Target, a DUF2384 domain-containing protein from Sphingomonas: MATSLSLEDLPQAATPARARAIEQGLPVKMLRVLMRTYELGPAELSRMIAPRRTLERRLQSNERLTAEESDRLARLMRVLDLAESIFDDRASAVGWLSAPKRAFDEAAAFDLLKTEAGGRVVEDQLLRLKHGFFA

Starting antibody Fv: VH: EVQLQQSGPELVRPGASMKISCKASGYTFTDLQMNWVKQSHGKNLEWIGLIDDSFGVISYNQKFKGKATLTVDKSSSTAYMELLSLTSEDSAVYYCARNPGPYYGRIVFAYWGQGTTLTVSS VL: QAVVTQESALTTSPGETVTLTCRSSTGAIGDNYNVNWVQEKPDHLFTGLIGGTSNRVPGVPARFSGSLIGDKAALTITGAQTEDEAIYFCALIKNVKAVFGGGTKLTVL

Backbone model:
Amino acid sequence: MATSLSLEDLPQAATPARARAIEQGLPVKMLRVLMRTYELGPAELSRMIAPRRTLERRLQSNERLTAEESDRLARLMRVLDLAESIFDDRASAVGWLSAPKRAFDEAAAFDLLKTEAGGRVVEDQLLRLKHGFFA
Amino acid sequence: EVQLQQSGPELVRPGASMKISCKASGYTFTDLQMNWVKQSHGKNLEWIGLIDDSFGVISYNQKFKGKATLTVDKSSSTAYMELLSLTSEDSAVYYCARNPGPYYGRIVFAYWGQGTTLTVSS
Amino acid sequence: QAVVTQESALTTSPGETVTLTCRSSTGAIGDNYNVNWVQEKPDHLFTGLIGGTSNRVPGVPARFSGSLIGDKAALTITGAQTEDEAIYFCALIKNVKAVFGGGTKLTVL
């Protein structure tokens, strides 16, 4: 049996075991922890992880996430962890990620996270902010 | 060429508030990023904060949270810093400073305003 | 928060090479910081010199260069001129915050 992962493990350096856990589907309890920790609801998560009705069904039935949903959860956690390391507190990090920006053509960072390419844009911008780049 | 013109010197009473302006010219307003810096009499520089309207960033030195408020007016290409509840410890010269523009993302303090002297009589 | 330390004063002569340093109390300066260097001349005349540790601001003379030396950031003036007499500040930038050093008064005799 593979070592169990926690929500806090997802932003960490990739390992083969973590990749296998994502392929097998992460337990829905990670969504519950995320929702409580960052005060994000199914409405916000449905833009990034899975349609709202699907998320609600998984939560109610304690059903595991699919591989694709699990990969999106890992992406979201990397972005949240990185934003928390940059801004003063968790609320400020979430606030920044949720607010529209001219640099993102009036989209929020969360809106870009629905795709892997958009996730790279957000992550690259956060890394620039972390290292003192502004272009 | 980028030029930063700050508002003139101020003499104010303790407890008052005041707003310093920094008007930018020589570039498009859409790239406005502005830092604010305090220089106490004969002393080191203290970074107060940063506002960048394009990326939606407003960041403060913890020491100046609640003391300073940063805003921009894109229509006039002007950045503002408001200082609240002034005391004699706020007497200093205040500067705005910014990057050279796009493509120079790691250069933060390239162009500086002429400074605004604030005297708080106590 | 980091304390950023610079030499308080240095003296050089025209034509000589002088190096000013910048050190962080929290450890080595490397790729973990964006380092900027700023010059203050009399009457509060501030000019940026270097950002990104080694990138000159447009228009800054080539005699000014930035680098990392050991655990410190450095500003080197190769062939100092009398007009380079000024106060030089470093700033360390990370996580959308900046901290200035105490400044180095450079005298050119």

The site centers on the target's C-terminal tail, G132, F133 and F134, with hydrophobic I86 and L129 alongside and charged D88 and R102 in flanking loops. Target residues carry no prefix. Binder residues carry H: or L: for the heavy or light chain and are numbered sequentially along each, not by an antibody scheme.

All structures and binding outcomes here are computed predictions, not assay measurements. Each step makes one or more replacements in the working design, the best so far, and is judged against it.

## Step 1: H:T30H/H:D53Y/H:S54T

All three original residues engage R102: H:T30 through a backbone hydrogen bond, H:D53 through a salt bridge, and H:S54 through backbone pairing that extends to A103. The variant is predicted to be affinity-neutral and is set aside.

H:H30 only grazes R102 and H:Y53 has no steady partner, while H:T54 keeps the bond to A103 and packs against it. Either the R102 contacts contribute little or the new packing offsets their loss.

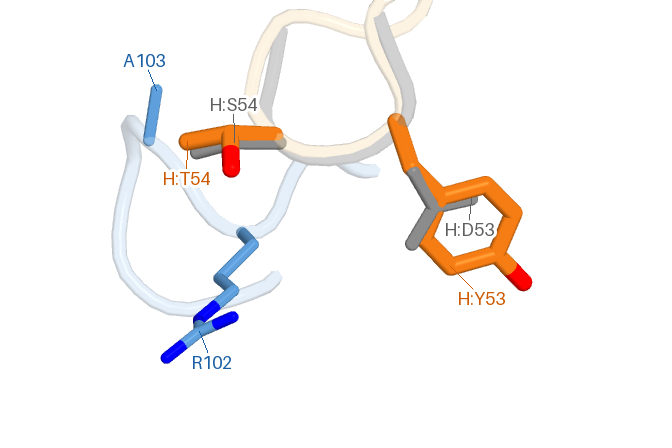
H:S54T/H:D53Y beside R102 and A103, with old side chains gray, new ones orange and target residues blue. Only one of the repeated predictions is pictured each time, with dashes for its possible hydrogen bonds; the description keeps to bonds found in a majority of the models.

## Step 2: H:Y104D

H:Y104, in CDR-H3, has no steady contact with the target. Aspartate renders the binder stickier in the model, and H:Y104D enters the working design.

H:D104 has no steady contact either, so the effect is probably indirect. Elsewhere, H:Q33 bonds to the F134 backbone, L:I93 packs against F134, and L:N95 pairs with the backbone of L129, which H:V57 releases.

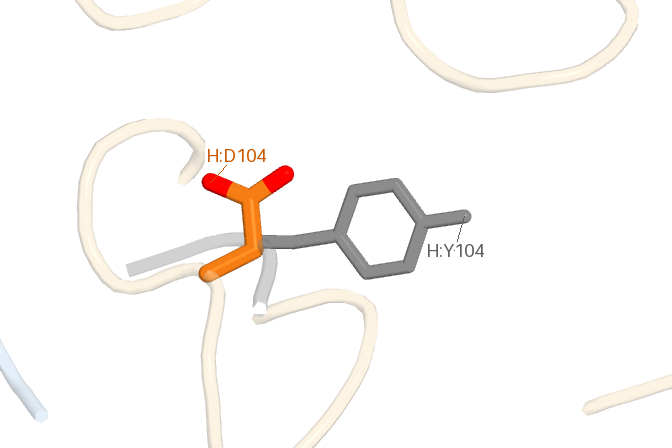
H:Y104D, with no target residue near enough to draw.

## Step 3: H:F55N/L:N32G/L:V96I

H:F55, in CDR-H2, rests against A103 and Q125 and bonds to W96 through its backbone. L:N32 has no steady partner, and L:V96 touches I86, L129 and F134. Predicted affinity is maintained, and the working design stays.

H:N55 keeps only the W96 bond, L:G32 skims K130 and H131, and the longer L:I96 adds F87. Packing gained in one place may balance packing lost in another.

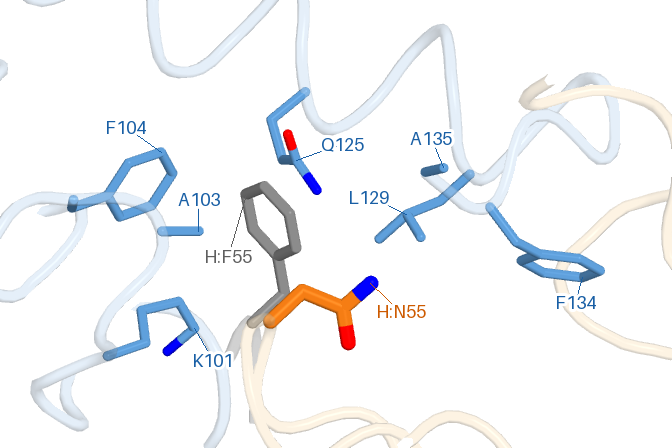
H:F55N among target residues including A103, Q125, L129 and F134.

## Step 4: L:N34R

L:N34, in CDR-L1, hydrogen bonds to the G132 backbone and lies against G132 and F133. Arginine is predicted to be strongly affinity-reducing and is rejected.

The complex can no longer be placed reliably, so new contacts are unknown. A short amide suits a close approach to glycine's exposed backbone, where a long, charged side chain probably lacks room.

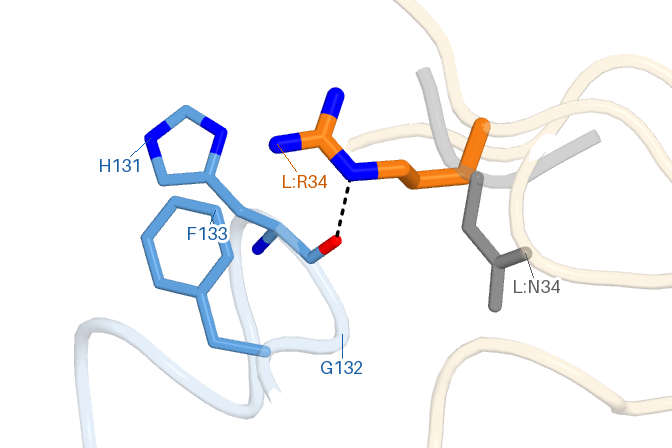
L:N34R beside H131, G132 and F133.

## Step 5: L:I93R/L:N95S/L:V96A

In CDR-L3, L:I93 touches G132 and F134, while L:V96 touches I86, L129 and F134. L:N95 rests on I86 and bonds to the backbones of S85, L129 and K130. The replacements make the modelled binder far less sticky and are discarded.

No dependable binding arrangement emerges. Shrinking two side chains and putting a charge beside F134 plausibly undermines the hydrophobic patch, though the blame cannot be divided.

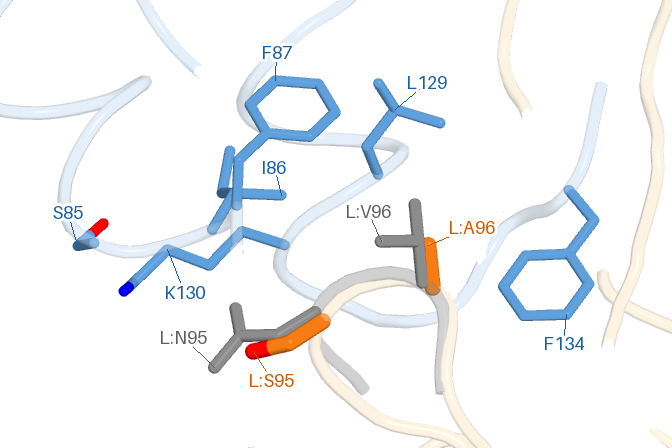
L:N95S/L:V96A laid onto the earlier pose, near S85, I86, L129 and F134.

## Step 6: H:G105D/L:D31Q/L:K97I

H:G105 pairs backbone to backbone with F134, L:D31 brushes H131, and L:K97 forms a salt bridge with D88. Computed affinity decreases sharply, so the working design stands.

The variant's pose is too uncertain to interpret. Crowding the tail with aspartate and removing the charge opposite D88 are both possible causes.

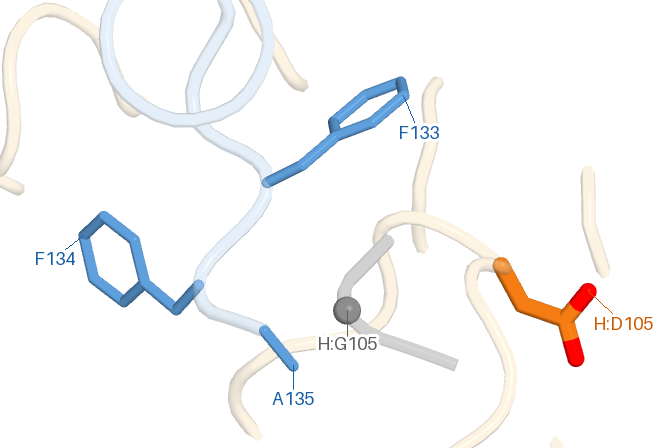
H:G105D laid onto the earlier pose, beside F133, F134 and A135.

## Step 7: H:S54Y/H:F55N/L:V96I

H:S54 pairs with the R102 and A103 backbones, H:F55 contacts W96, A103 and Q125, and L:V96 meets I86, L129 and F134. The variant is predicted to be affinity-enhancing, and all three replacements are carried forward.

H:Y54 keeps the backbone bonds and adds packing against R102 and A103. H:N55 bonds to W96 and the F134 backbone, although H:G105 loses its own bond to F134, and L:I96 reaches F87. Step 3 shares two of these replacements without a gain, which points toward the aromatic ring at H:54, but that variant also carries L:N32G.

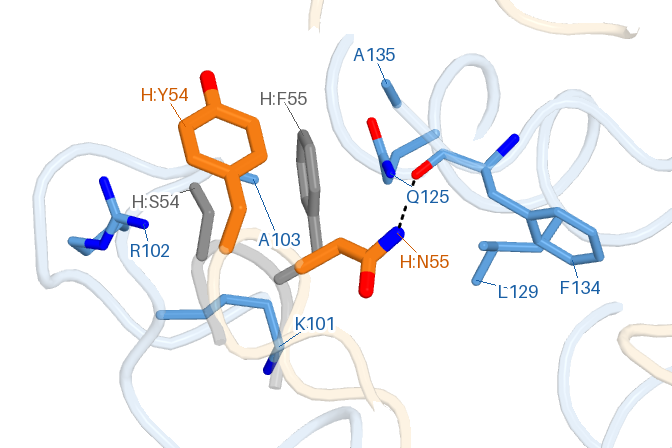
H:F55N/H:S54Y with target residues including R102, A103 and F134.

## Step 8: H:R106N/H:V108I/L:N34H

These positions line the tail: H:R106 lies against F133, H:V108 against F134, and L:N34 bonds to the G132 backbone. The replacements leave the binder far less sticky in the prediction, and none is kept.

H:N106 bonds to the F134 backbone while H:Q33 stops doing so, H:I108 merely grazes G132, and L:H34 shifts to H131. The heavy-chain pair gives up packing against both phenylalanines, a loss the new contacts apparently cannot repay.

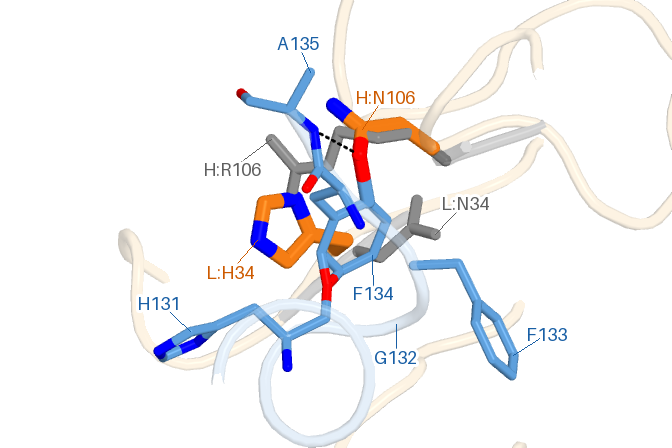
H:R106N/L:N34H along target residues H131 to A135.

## Step 9: H:T30N/L:I93R/L:N95D

H:T30 now only brushes R102, and L:I93 touches F134. L:N95 rests on I86 and bonds to the S85 and K130 backbones. Predicted affinity falls steeply, and the variant is dropped.

H:N30 remains marginal. L:D95 gains a salt bridge with K130 but leaves S85 and I86, while L:R93 lies against G132 and F134, and H:V108 loses F134. Charged groups are costly to strip of water, which may outweigh a new salt bridge in this largely nonpolar region.

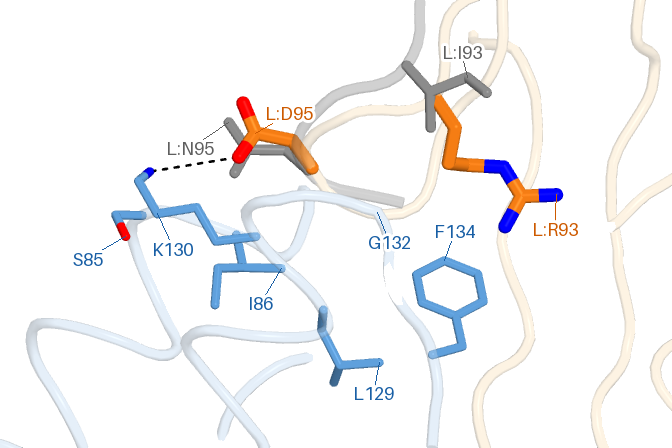
L:N95D/L:I93R near I86, K130, G132 and F134.

## Step 10: H:Y54W/H:G56D/H:R106S

H:Y54 packs and pairs with R102 and A103, H:G56 skims W96 and K101, and H:R106 lies against F133. The replacements render the modelled binder stickier, and all join the working design.

H:W54 still covers R102 and A103 but keeps only the A103 bond. H:D56 settles against K101, and H:S106 retains F133. Nearby, H:N55 gains a bond to Q125 and packing with L129. Adding an acid and removing an arginine may suit a site rich in basic residues, though no single replacement can claim the gain.

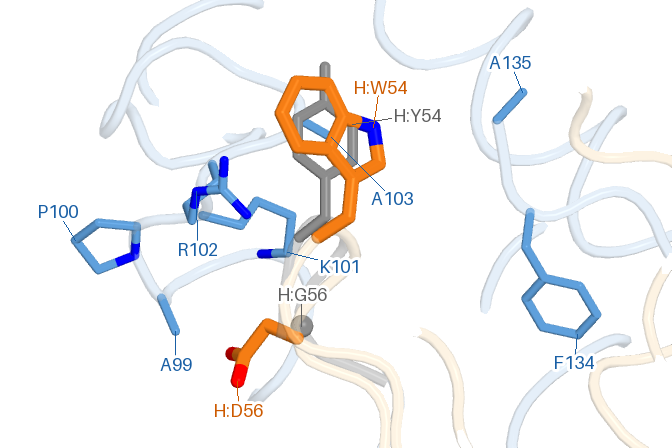
H:Y54W/H:G56D with target residues including K101, R102 and A103.

## Step 11: H:D52E

H:D52, in CDR-H2, makes only glancing contact with F134. Glutamate is predicted to be strongly affinity-reducing and is not adopted.

H:E52 reaches R128 to form a salt bridge, but packing disappears between H:L50 and F134, H:W54 and R102, and H:N55 and L129. One extra methylene seems enough to unsettle the neighbors, so a chemically conservative replacement need not be structurally mild.

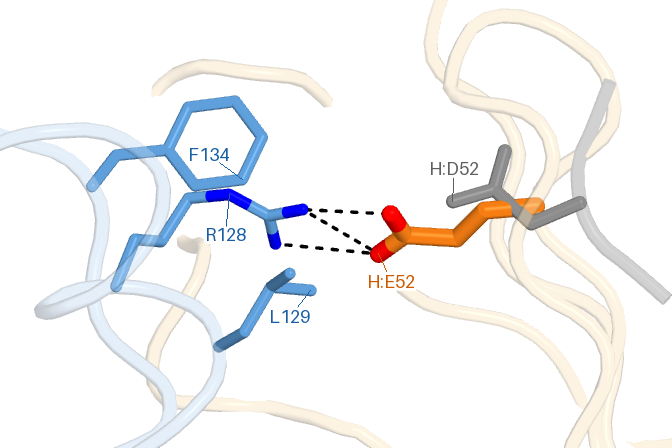
H:D52E beside R128, L129 and F134.

## Step 12: H:W54Y/H:Y103G/L:I93V

H:W54 covers R102 and A103, H:Y103 grazes A135, and L:I93 touches G132 and F134. The binder is predicted to be no more or less sticky, so the working design is unchanged.

Each new residue keeps its predecessor's contacts. This suggests that either aromatic serves at H:54, a smaller branched side chain suffices at L:93, and the ring at H:103 adds little.

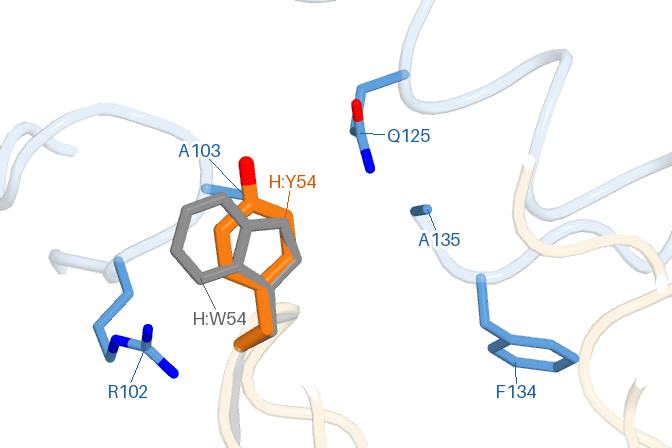
H:W54Y near R102, A103 and Q125.

## Step 13: L:N32G

L:N32, in CDR-L1, lightly touches K130 and H131. Computed affinity is maintained with glycine, which is not carried forward.

The same faint contacts persist without a side chain, so the amide probably does little at this edge of the interface.

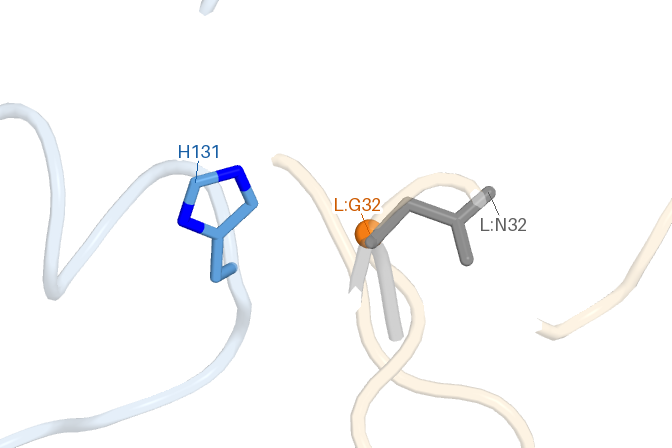
L:N32G beside H131.

## Step 14: H:N55F

This replacement restores the starting residue. H:N55 bonds to W96, Q125 and the F134 backbone, and packs against L129. The reversion is predicted to be affinity-reducing, so asparagine stays.

H:F55 retains the backbone bond to W96 and touches A103, Q125, L129 and F134, but the other hydrogen bonds vanish. In the loop as it now stands, well-placed polar bonds appear to be worth more than broader packing.

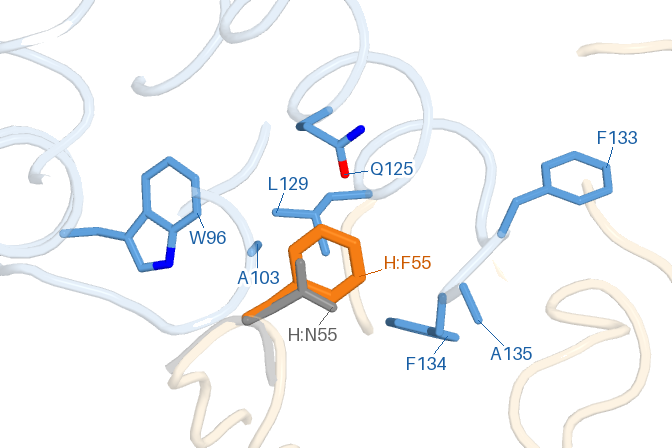
H:N55F among W96, A103, Q125, L129 and F134.

## Step 15: L:I29V

L:I29, in CDR-L1, has no lasting contact with the target. Valine leaves the modelled binder about as sticky as before and is not retained.

L:V29 finds no partner either, and the loop presumably absorbs the loss of a methyl group.

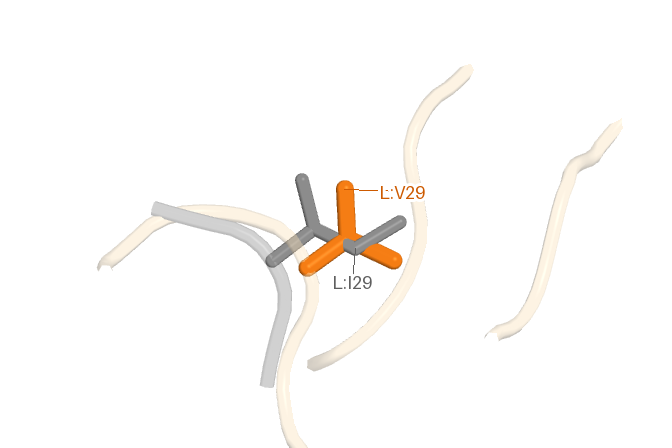
L:I29V, with no target residue close enough to show.

## Step 16: H:D56L/H:G105Y/L:Y33K

H:D56 rests against K101, H:G105 again pairs with the F134 backbone, and L:Y33 brushes H131. Predicted affinity decreases, and the working design stays.

H:L56 still touches K101 but offers no opposite charge, and L:K33 has no steady partner. H:Y105 loses the backbone bond, H:Q33 and H:L50 release F134, and H:S106 releases F133. Bulk in place of glycine may displace the tail, although the other replacements could contribute.

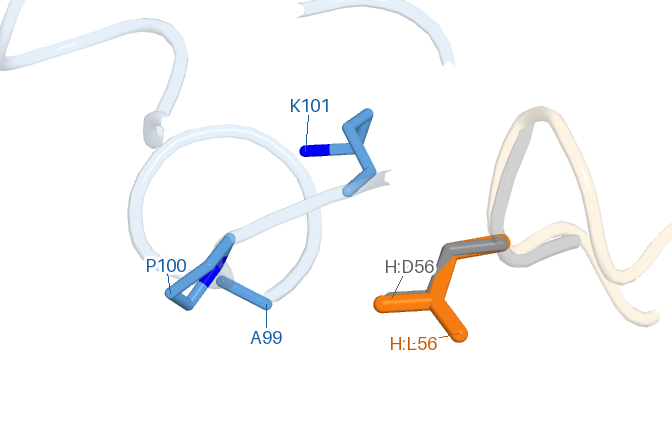
H:D56L beside A99, P100 and K101.

## Step 17: H:N55S/L:D31Y/L:I93Y

H:N55 engages W96, Q125, L129 and F134, L:D31 grazes H131, and L:I93 touches G132 and F134. The variant is predicted to be affinity-neutral and is set aside.

H:S55 keeps only the W96 bond, and L:Y31 makes no steady contact. L:Y93 bonds to the L129 backbone and lies against H131 and G132, while H:V57 gains F87, W96 and L129. These additions may compensate for a looser hold on F134.

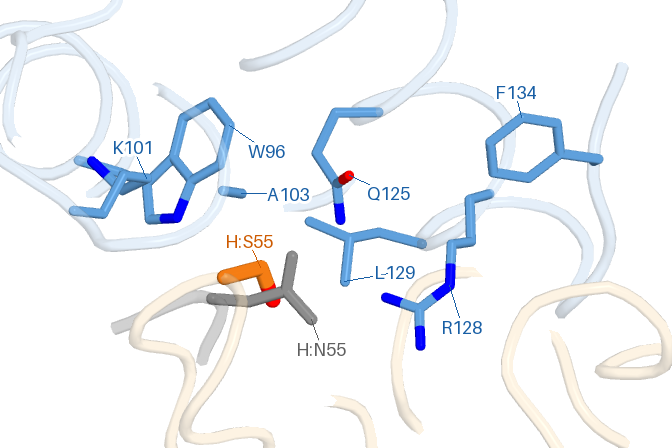
H:N55S with target residues including W96, Q125, L129 and F134.

## The resulting design

The best design overall carries H:S54W/H:F55N/H:G56D/H:Y104D/H:R106S/L:V96I, accumulated in steps 2, 7 and 10. It is predicted to bind far better than the starting Fv, and its interface is modelled with confidence.

Final sequence: VH: EVQLQQSGPELVRPGASMKISCKASGYTFTDLQMNWVKQSHGKNLEWIGLIDDWNDVISYNQKFKGKATLTVDKSSSTAYMELLSLTSEDSAVYYCARNPGPYDGSIVFAYWGQGTTLTVSS VL: QAVVTQESALTTSPGETVTLTCRSSTGAIGDNYNVNWVQEKPDHLFTGLIGGTSNRVPGVPARFSGSLIGDKAALTITGAQTEDEAIYFCALIKNIKAVFGGGTKLTVL

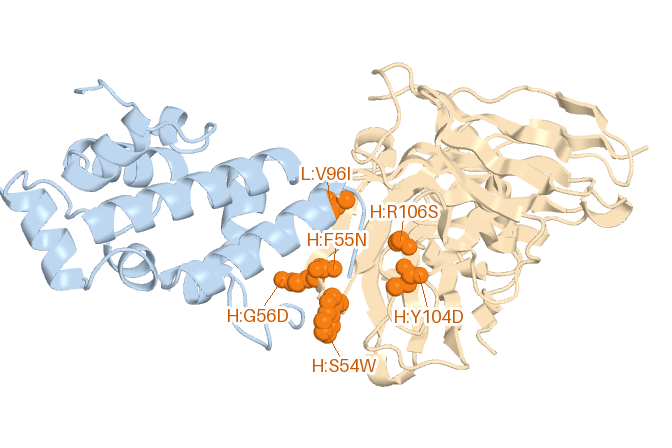
The whole final complex, with the target pale blue, the binder pale orange and side chains that differ from the start as orange spheres.

The predictions favor a binder that surrounds F134 and hydrogen bonds to the tail's backbone. H:Q33, H:L50, H:V108, L:I93 and L:I96 supply the mostly aliphatic packing, with L:I96 also spanning I86, F87 and L129. Glycine at H:105 and asparagines at L:34 and L:95 hold the target's backbone in and just before the tail. Aspartate is preferred over tyrosine at H:104, for reasons that direct contacts do not explain.

In CDR-H2, the favored combination is an aromatic at H:54 against R102 and A103, asparagine at H:55 bridging Q125 and F134, and aspartate at H:56 beside K101. Salt bridges from H:D53 to R102 and from H:K65 and L:K97 to D88 complete the interface, though none is tested alone.

The predictions argue most clearly against arginine at L:34 and glutamate at H:52, and also against restoring phenylalanine at H:55. Arginine at L:93 and larger residues at H:105 are suspect, but appear only alongside other replacements. Above all, avoid trading away the packing around F134 for a new salt bridge: both variants that make this trade have much lower predicted affinity.